Reshaping a nanobody against a GyrI-like protein

The surface this nanobody covers is a set of strands bordered by a helix and several loops, with aromatic side chains mixed among polar and charged ones. It belongs to a GyrI-like domain-containing protein from Bacillales. Every structure and every effect on binding described here is a computer's estimate, presumably a sensible one, and none comes from measurement.

The target: MHRRLSDIPSVVSPEILLGLSYHAKLGGKGFTHYAAVKVANINKIPDHMVSLSVPKLTYAQTEHNKGQSVKHSYDNLYEWIRNEGYQENNVDGLTHFEQYPMKQDPYDTDPEFTILVPVTK

The starting nanobody: QVQLQESGGGLVQAGGSLTLSCAVSGLTFSNYAMGWFRQAPGKEREFVAAISLLFGTTYYTDSVKGRFTISRDNAKNTVFLQMNSLKPEDTAVYYCAAARYPPLGPVSKEEDFDYWGQGTQVTVSS

Computed backbone of the complex, before any changes:
Amino acid sequence: MHRRLSDIPSVVSPEILLGLSYHAKLGGKGFTHYAAVKVANINKIPDHMVSLSVPKLTYAQTEHNKGQSVKHSYDNLYEWIRNEGYQENNVDGLTHFEQYPMKQDPYDTDPEFTILVPVTK
Amino acid sequence: QVQLQESGGGLVQAGGSLTLSCAVSGLTFSNYAMGWFRQAPGKEREFVAAISLLFGTTYYTDSVKGRFTISRDNAKNTVFLQMNSLKPEDTAVYYCAAARYPPLGPVSKEEDFDYWGQGTQVTVSS
């Protein structure tokens, strides 16, 4: 994705890399994960890329900082969702996504990122 | 029942090579990041290598960079660790492990892995 960023027209937030996860998609043939950037429109799709449309949703989110356990960051977020009376809202099978700084070293073994889980009350 | 089964360990001379394999069953293999850890006698278990879910990006602890290569074969539900230029300090029990999260980045902390193999011994003689 880093090398291909300039190939993508209409990028809204070039400083953010998205990791989308579709774990509970009904009728799917296995897992689907996407690395993506947000765009304003879908006029041209670069070679070997696809477009995804994500509806406007409400998210519970948390920041995962360097040195923290990834599993604990996820566990804490899902516990907060339950304790606050929210429910997961897995529209089109989207279970969660992550936001990474585009400038972060892609080989860093201890990255920072934001975790987002779609929710409803 | 989730099972991770390591194989390929053994005795090898310094400068030699070994390939470790980890056969995985009881889970949807392609949904898991995979990693290798090792534990030398009297030491804590330490991170060696991981391969991420997206793009199969590989990550290594500094002491094995350039010598070890992690790879995966989703058709065979198997993760590999190719170990070249082995040193006596590489002597350890090697464990494979599987983690659900994160979809894009690495996991390198022991507590982040949900499932563990039983380990295979690698001994590097001087």

Numbering runs sequentially along each chain, without an antibody scheme. At the start, the binder's CDR2 lies against target H33 to A35 and Y107 to T109, while CDR3 stretches from the strands to the helix bearing target K71. Every swap is in the binder, and each trial is compared with the baseline, the best design so far.

What does S52K do in CDR2? The variant is predicted to bind far more weakly. Binder S52 makes no lasting contact with the target, and with lysine there the complex has no reliable pose. A long, charged side chain may crowd the neighbouring loops, but the contacts cannot tell us.

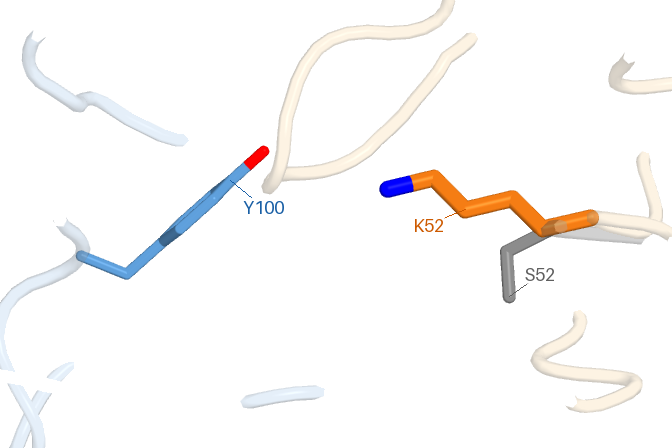
S52K near target Y100, with the variant laid onto the earlier pose, the old side chain gray, the new one orange and target residues blue. Only one of the repeated predictions is pictured each time, with dashes for its possible hydrogen bonds; the text goes by what most predictions agree on, which may be fewer bonds.

How do Y59R, L104V and P106L fare together? Computed binding drops sharply. In the baseline, binder Y59 lies along target Y107 to T109, binder L104 meets target G19 and Y100, and binder P106 rests on target T109 and P111. All three contacts are disturbed at once and no dependable pose emerges, so no single swap can be blamed.

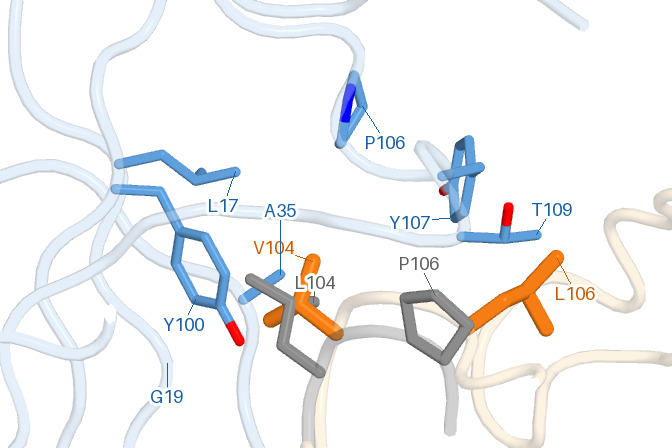
L104V and P106L, with target residues including G19, Y100 and T109.

What about F55G with P103I? This pair ranks far lower. Binder F55 covers target A35, while binder P103 only grazes target Y74 and E98. The swaps remove a ring from CDR2 and a backbone constraint from CDR3, but the variant cannot be placed with any certainty, leaving their separate effects unknown.

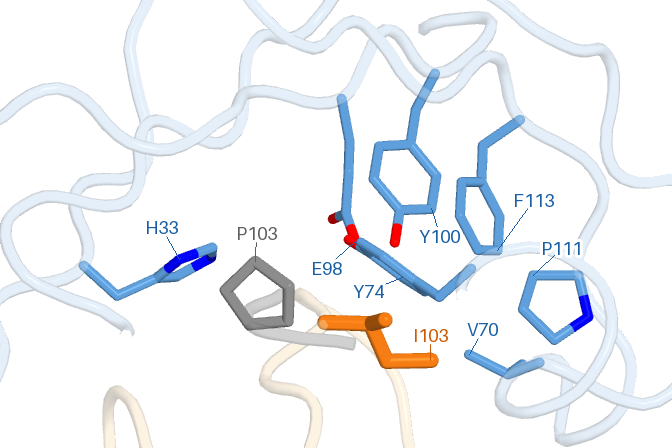
P103I, with target residues including H33, Y74 and E98.

Suppose P103A is paired with D112N? Predicted binding is greatly diminished, and the pose becomes uncertain. Binder D112 hydrogen bonds to target S69 and the backbone of V70 and K71. A negative side chain suits the exposed backbone amides at the start of a helix, so neutral asparagine may hold less well, although the alanine could also contribute.

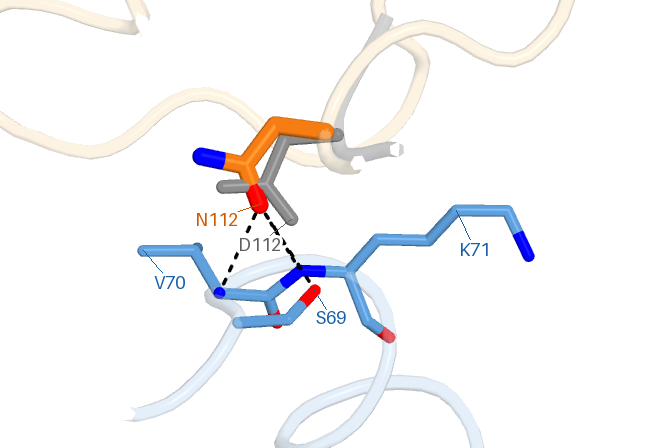
D112N beside target S69, V70 and K71.

What happens with Y59N and L104Q? The design ranks much lower. Polar amides replace the binder ring lying against target Y107 and the binder leucine beside target G19 and Y100. Losing this nonpolar surface is a plausible cause, but there is no trustworthy pose in which to check.

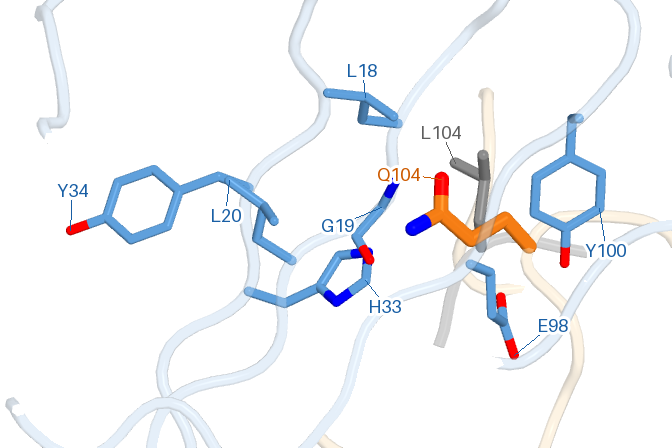
L104Q, with target residues including G19, E98 and Y100.

And P103A together with L104N? Computed binding goes down. Both new residues make backbone hydrogen bonds to target E98, and binder N104 also bonds to and touches target Y100. The leucine's contact with target G19 is gone, however, and the added bonds apparently do not make up for what the pair gives away.

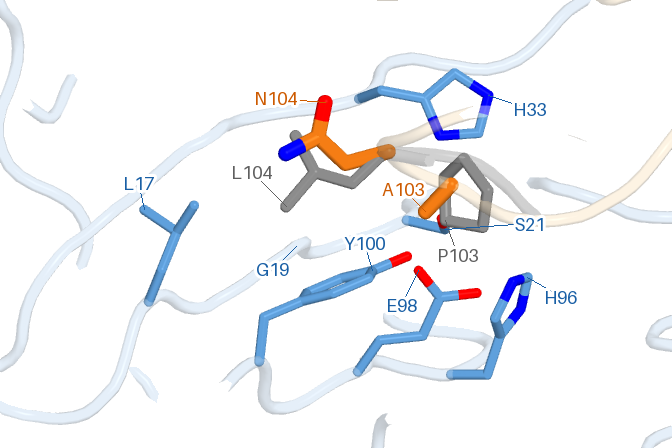
L104N and P103A, with target residues including G19, E98 and Y100.

What does P102R do alone? It is predicted to bind more weakly. The proline only brushes target E98, whereas the arginine reaches target F31 and the pose shifts. Binder P103 and L104 find new contacts with target Y100, but binder Y59 leaves target Y107, L104 leaves target G19, and G105 loses its hydrogen bond to target Y100. The rearrangement seems to cost more than it returns.

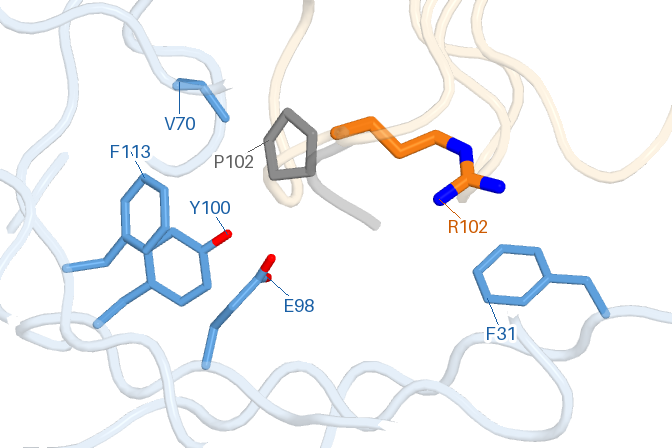
P102R, with target residues including F31, E98 and Y100.

How does L104S compare? It ranks lower. The serine bonds to target E98 through both side chain and backbone and still touches target Y100, but it no longer reaches G19. This isolated swap suggests that nonpolar bulk at binder position 104 is worth more than extra hydrogen bonds.

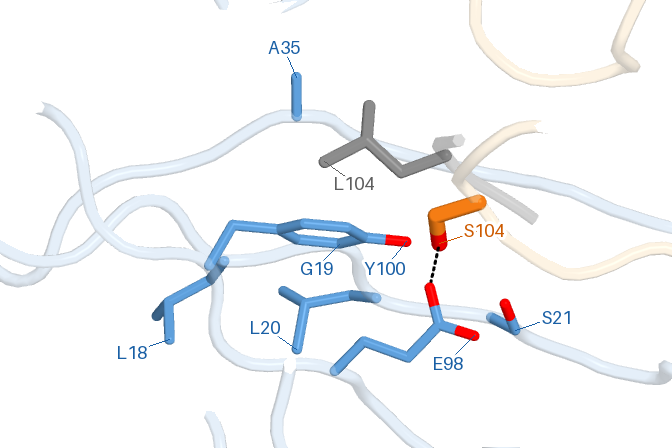
L104S, with target residues including G19, E98 and Y100.

What comes of combining P102F, P103G and K109L? Computed binding stays about level, and the baseline is kept. Binder F102 meets target A24 and F31 and makes backbone hydrogen bonds to S21, H33 and H96, while binder Y101 gains contacts with target V70 and E98. Binder G103 hardly touches anything, and position 109 trades target G67 and Q68 for S69. The contacts do not explain why these additions bring no net gain.

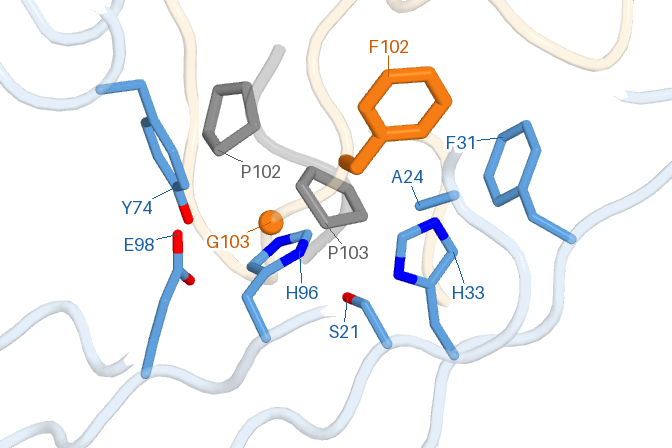
P102F and P103G near target S21, F31 and H33, with the old binder laid onto the new pose.

Where do S30D, P106L and E111P lead? The variant is predicted to bind much more weakly, with no settled pose. Binder S30 has no steady contact to lose, but binder P106 sits on target T109 and P111, and binder E111 touches target S69. Removing one proline and adding another may distort CDR3, though the three effects cannot be separated.

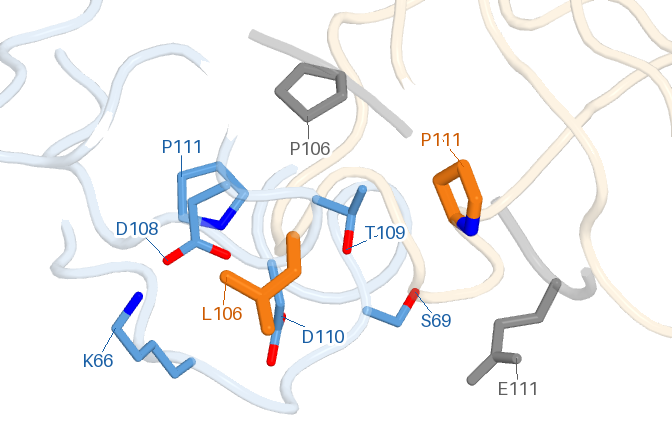
P106L and E111P near target S69, T109 and P111, with the variant laid onto the earlier pose.

What of T28Q, P103L and F113V? Together they are predicted to boost binding, and all three enter the baseline. Where proline made only glancing contact, binder L103 nestles against target G19, L20, S21, H33 and E98, with a backbone hydrogen bond to E98. Binder Q28 just skims target K29 to F31, and binder V113 skims target K71. Elsewhere, binder F55 gains target L17 and binder R100 gains target F31. The leucine makes the most visible change, but this trial does not isolate it.

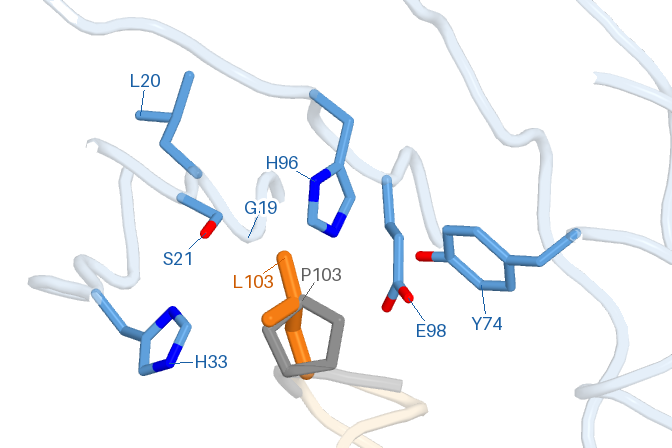
P103L, with target residues including G19, S21, H33 and E98.

How does this baseline respond to F55G with Y59F? Computed binding goes up, and both swaps are carried forward. Glycine gives up the ring's contacts with target M1, L17 and A35. Binder F59 stays against target Y107 to T109 but lacks the hydroxyl that bonded to the backbone of target P106. These losses do not explain the improvement; perhaps glycine eases the turn in CDR2.

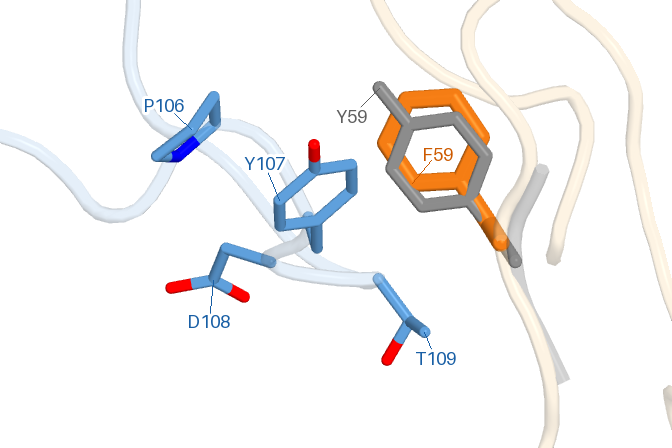
Y59F beside target P106, Y107, D108 and T109.

Does it matter if leucine becomes its isomer, in L103I? The design ranks higher and becomes the baseline. Isoleucine touches the same target residues and keeps the bond to E98, and binder L104 now adds its own backbone bond to E98. Branching close to the backbone may favor an extended shape that lines up both bonds. Notice that G55 and I103 ranked far lower when placed in the starting design, so their value evidently depends on the accompanying swaps at 28, 59 or 113.

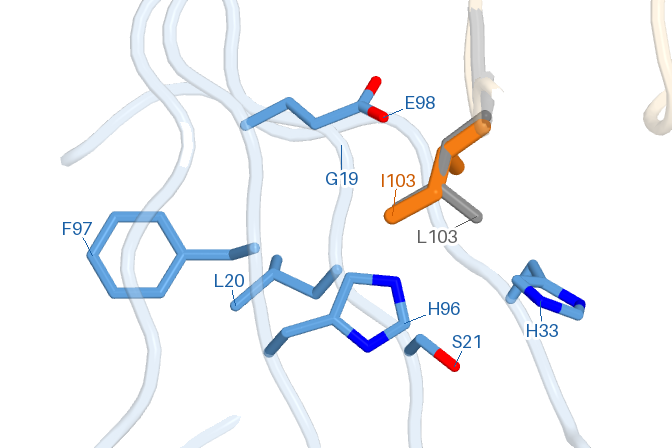
L103I, with target residues including G19, S21, H33 and E98.

What if S52A joins the reversals G55F and F59Y? Predicted binding falls steeply. Binder A52, like serine, makes no steady contact. Binder F55 regains target A35, Y59 regains its bond to target P106, and Q28 bonds to the backbone of target G30, but binder L104 loses its bond to target E98. Changes in CDR2 may thus unsettle CDR3, although which swap is responsible remains open.

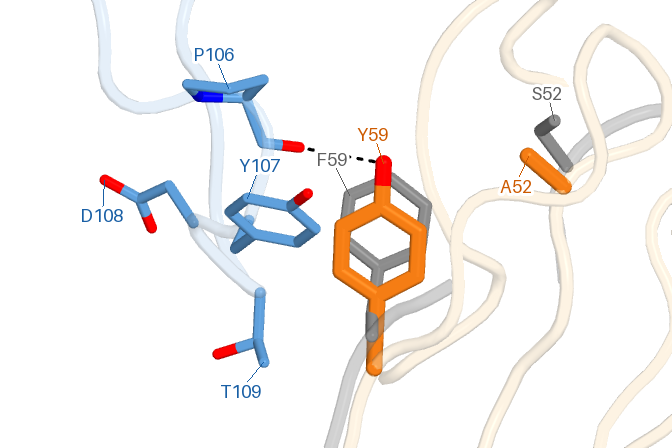
F59Y and S52A, with target P106, Y107, D108 and T109.

How do T58G, R100M and S108R play out? They are predicted to diminish binding. Binder position 58 stays at the fringe of target Y107, while M100 leaves target F31 for A24 and K25. Binder R108 touches target T109 and D110 but lacks the serine's bond to the T109 backbone. Binder T57 loses target Y107, and binder K109 exchanges a salt bridge with target D110 for a bond to the G67 backbone. A looser hold on the target's Y107 to D110 loop may be the cause.

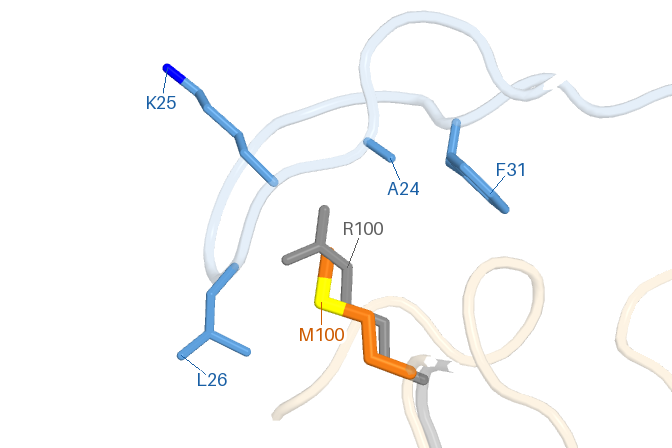
R100M, with target A24, K25, L26 and F31.

What would L104P do? It ranks far lower, and no credible pose remains. In the baseline, binder L104 fits among target L17, G19, A35 and Y100 and bonds through its backbone to E98. Proline has a shorter reach and no amide hydrogen to donate, so it probably sacrifices both the fit and the bond.

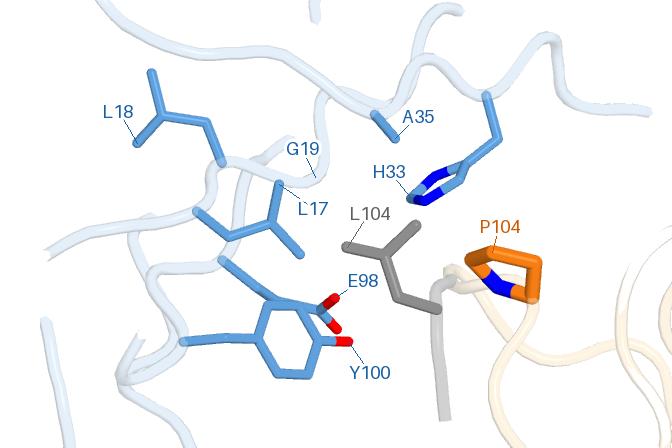
L104P, with target residues including L17, G19, E98 and Y100.

Can lysine take the neighbouring position, in I103K? Computed binding goes down a long way. The backbone bond to target E98 survives, but the side chain leaves G19, L20 and S21 and lies against H33 and H96. Binder N31, F59 and R100 also lose contacts with target H33, T109 and F31, respectively. Even with acidic E98 nearby, this site appears to prefer a compact nonpolar group to a flexible, charged one.

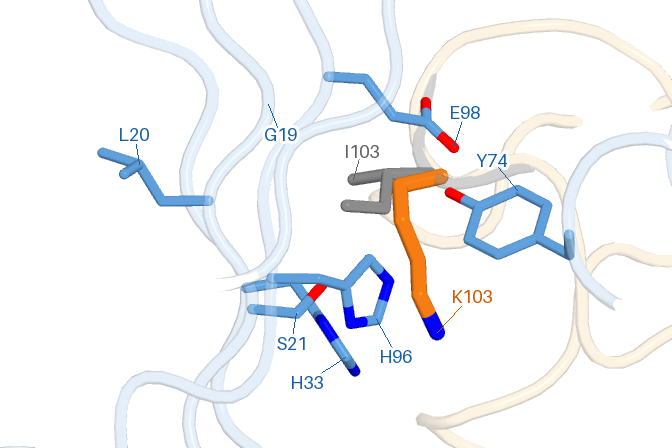
I103K, with target residues including G19, H33, H96 and E98.

What follows from L53R with P102R? The pair is predicted to bind far more weakly. Binder R53 stays on target H33 and adds a hydrogen bond. Binder R102 gives up the proline's contact with target V70 and bonds to target Y100 and the backbone of P106 and D108. Binder T57 and Y101 gain bonds too, but binder N31, F47 and L54 lose contacts with target H33, T109 and Y34, respectively. As in the earlier P102R trial, accommodating arginine seems to disrupt the surrounding fit, though here L53R may share the blame.

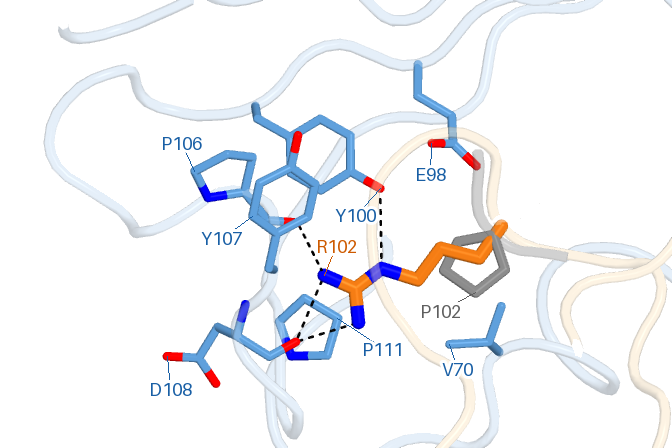
P102R, with target residues including V70, Y100, P106 and D108.

The best design overall is the one reached with L103I. It carries T28Q, F55G, Y59F, P103I and F113V relative to the start, ranks far higher, and has a confidently predicted interface.

Its sequence: QVQLQESGGGLVQAGGSLTLSCAVSGLQFSNYAMGWFRQAPGKEREFVAAISLLGGTTFYTDSVKGRFTISRDNAKNTVFLQMNSLKPEDTAVYYCAAARYPILGPVSKEEDVDYWGQGTQVTVSS

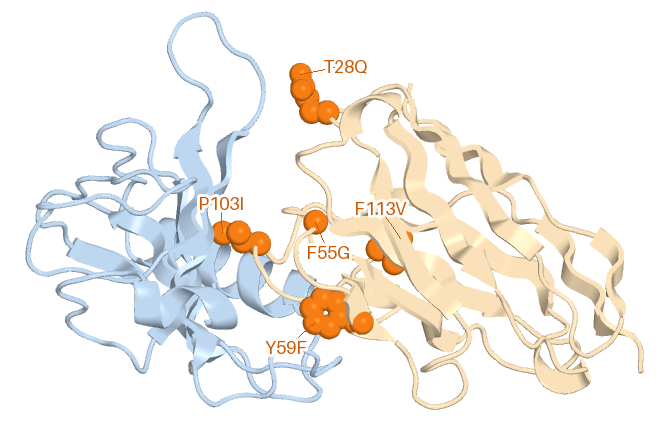
The whole final complex, with the target pale blue, the binder pale orange and side chains that differ from the start as orange spheres.

So what does this target want? The predictions favor branched, nonpolar side chains at the centre of CDR3: isoleucine at binder 103 against target G19 to S21 and H33, and leucine at 104 among target L17, G19, A35 and Y100. Both offer backbone hydrogen bonds to target E98, and binder G105 adds one to target Y100. In CDR2, they favor glycine at 55 together with phenylalanine at 59, the ring lying along target Y107 to T109, at least alongside the other retained swaps.

The best model also keeps binder L53 and L54 on target H33, binder P102 on target V70, and binder P106 and S108 on target T109. At the helix, the acidic binder residues D112 and D114 engage target S69 to K71. These positions were changed only in combination or not at all, apart from 102, so their individual worth is less certain.

The predictions argue against lysine at binder 52 or 103, arginine at 102, and small polar residues or proline at 104. Added hydrogen bonds repeatedly fail to compensate for lost nonpolar fit, and a combination that ranks poorly in one background can belong to the best design in another.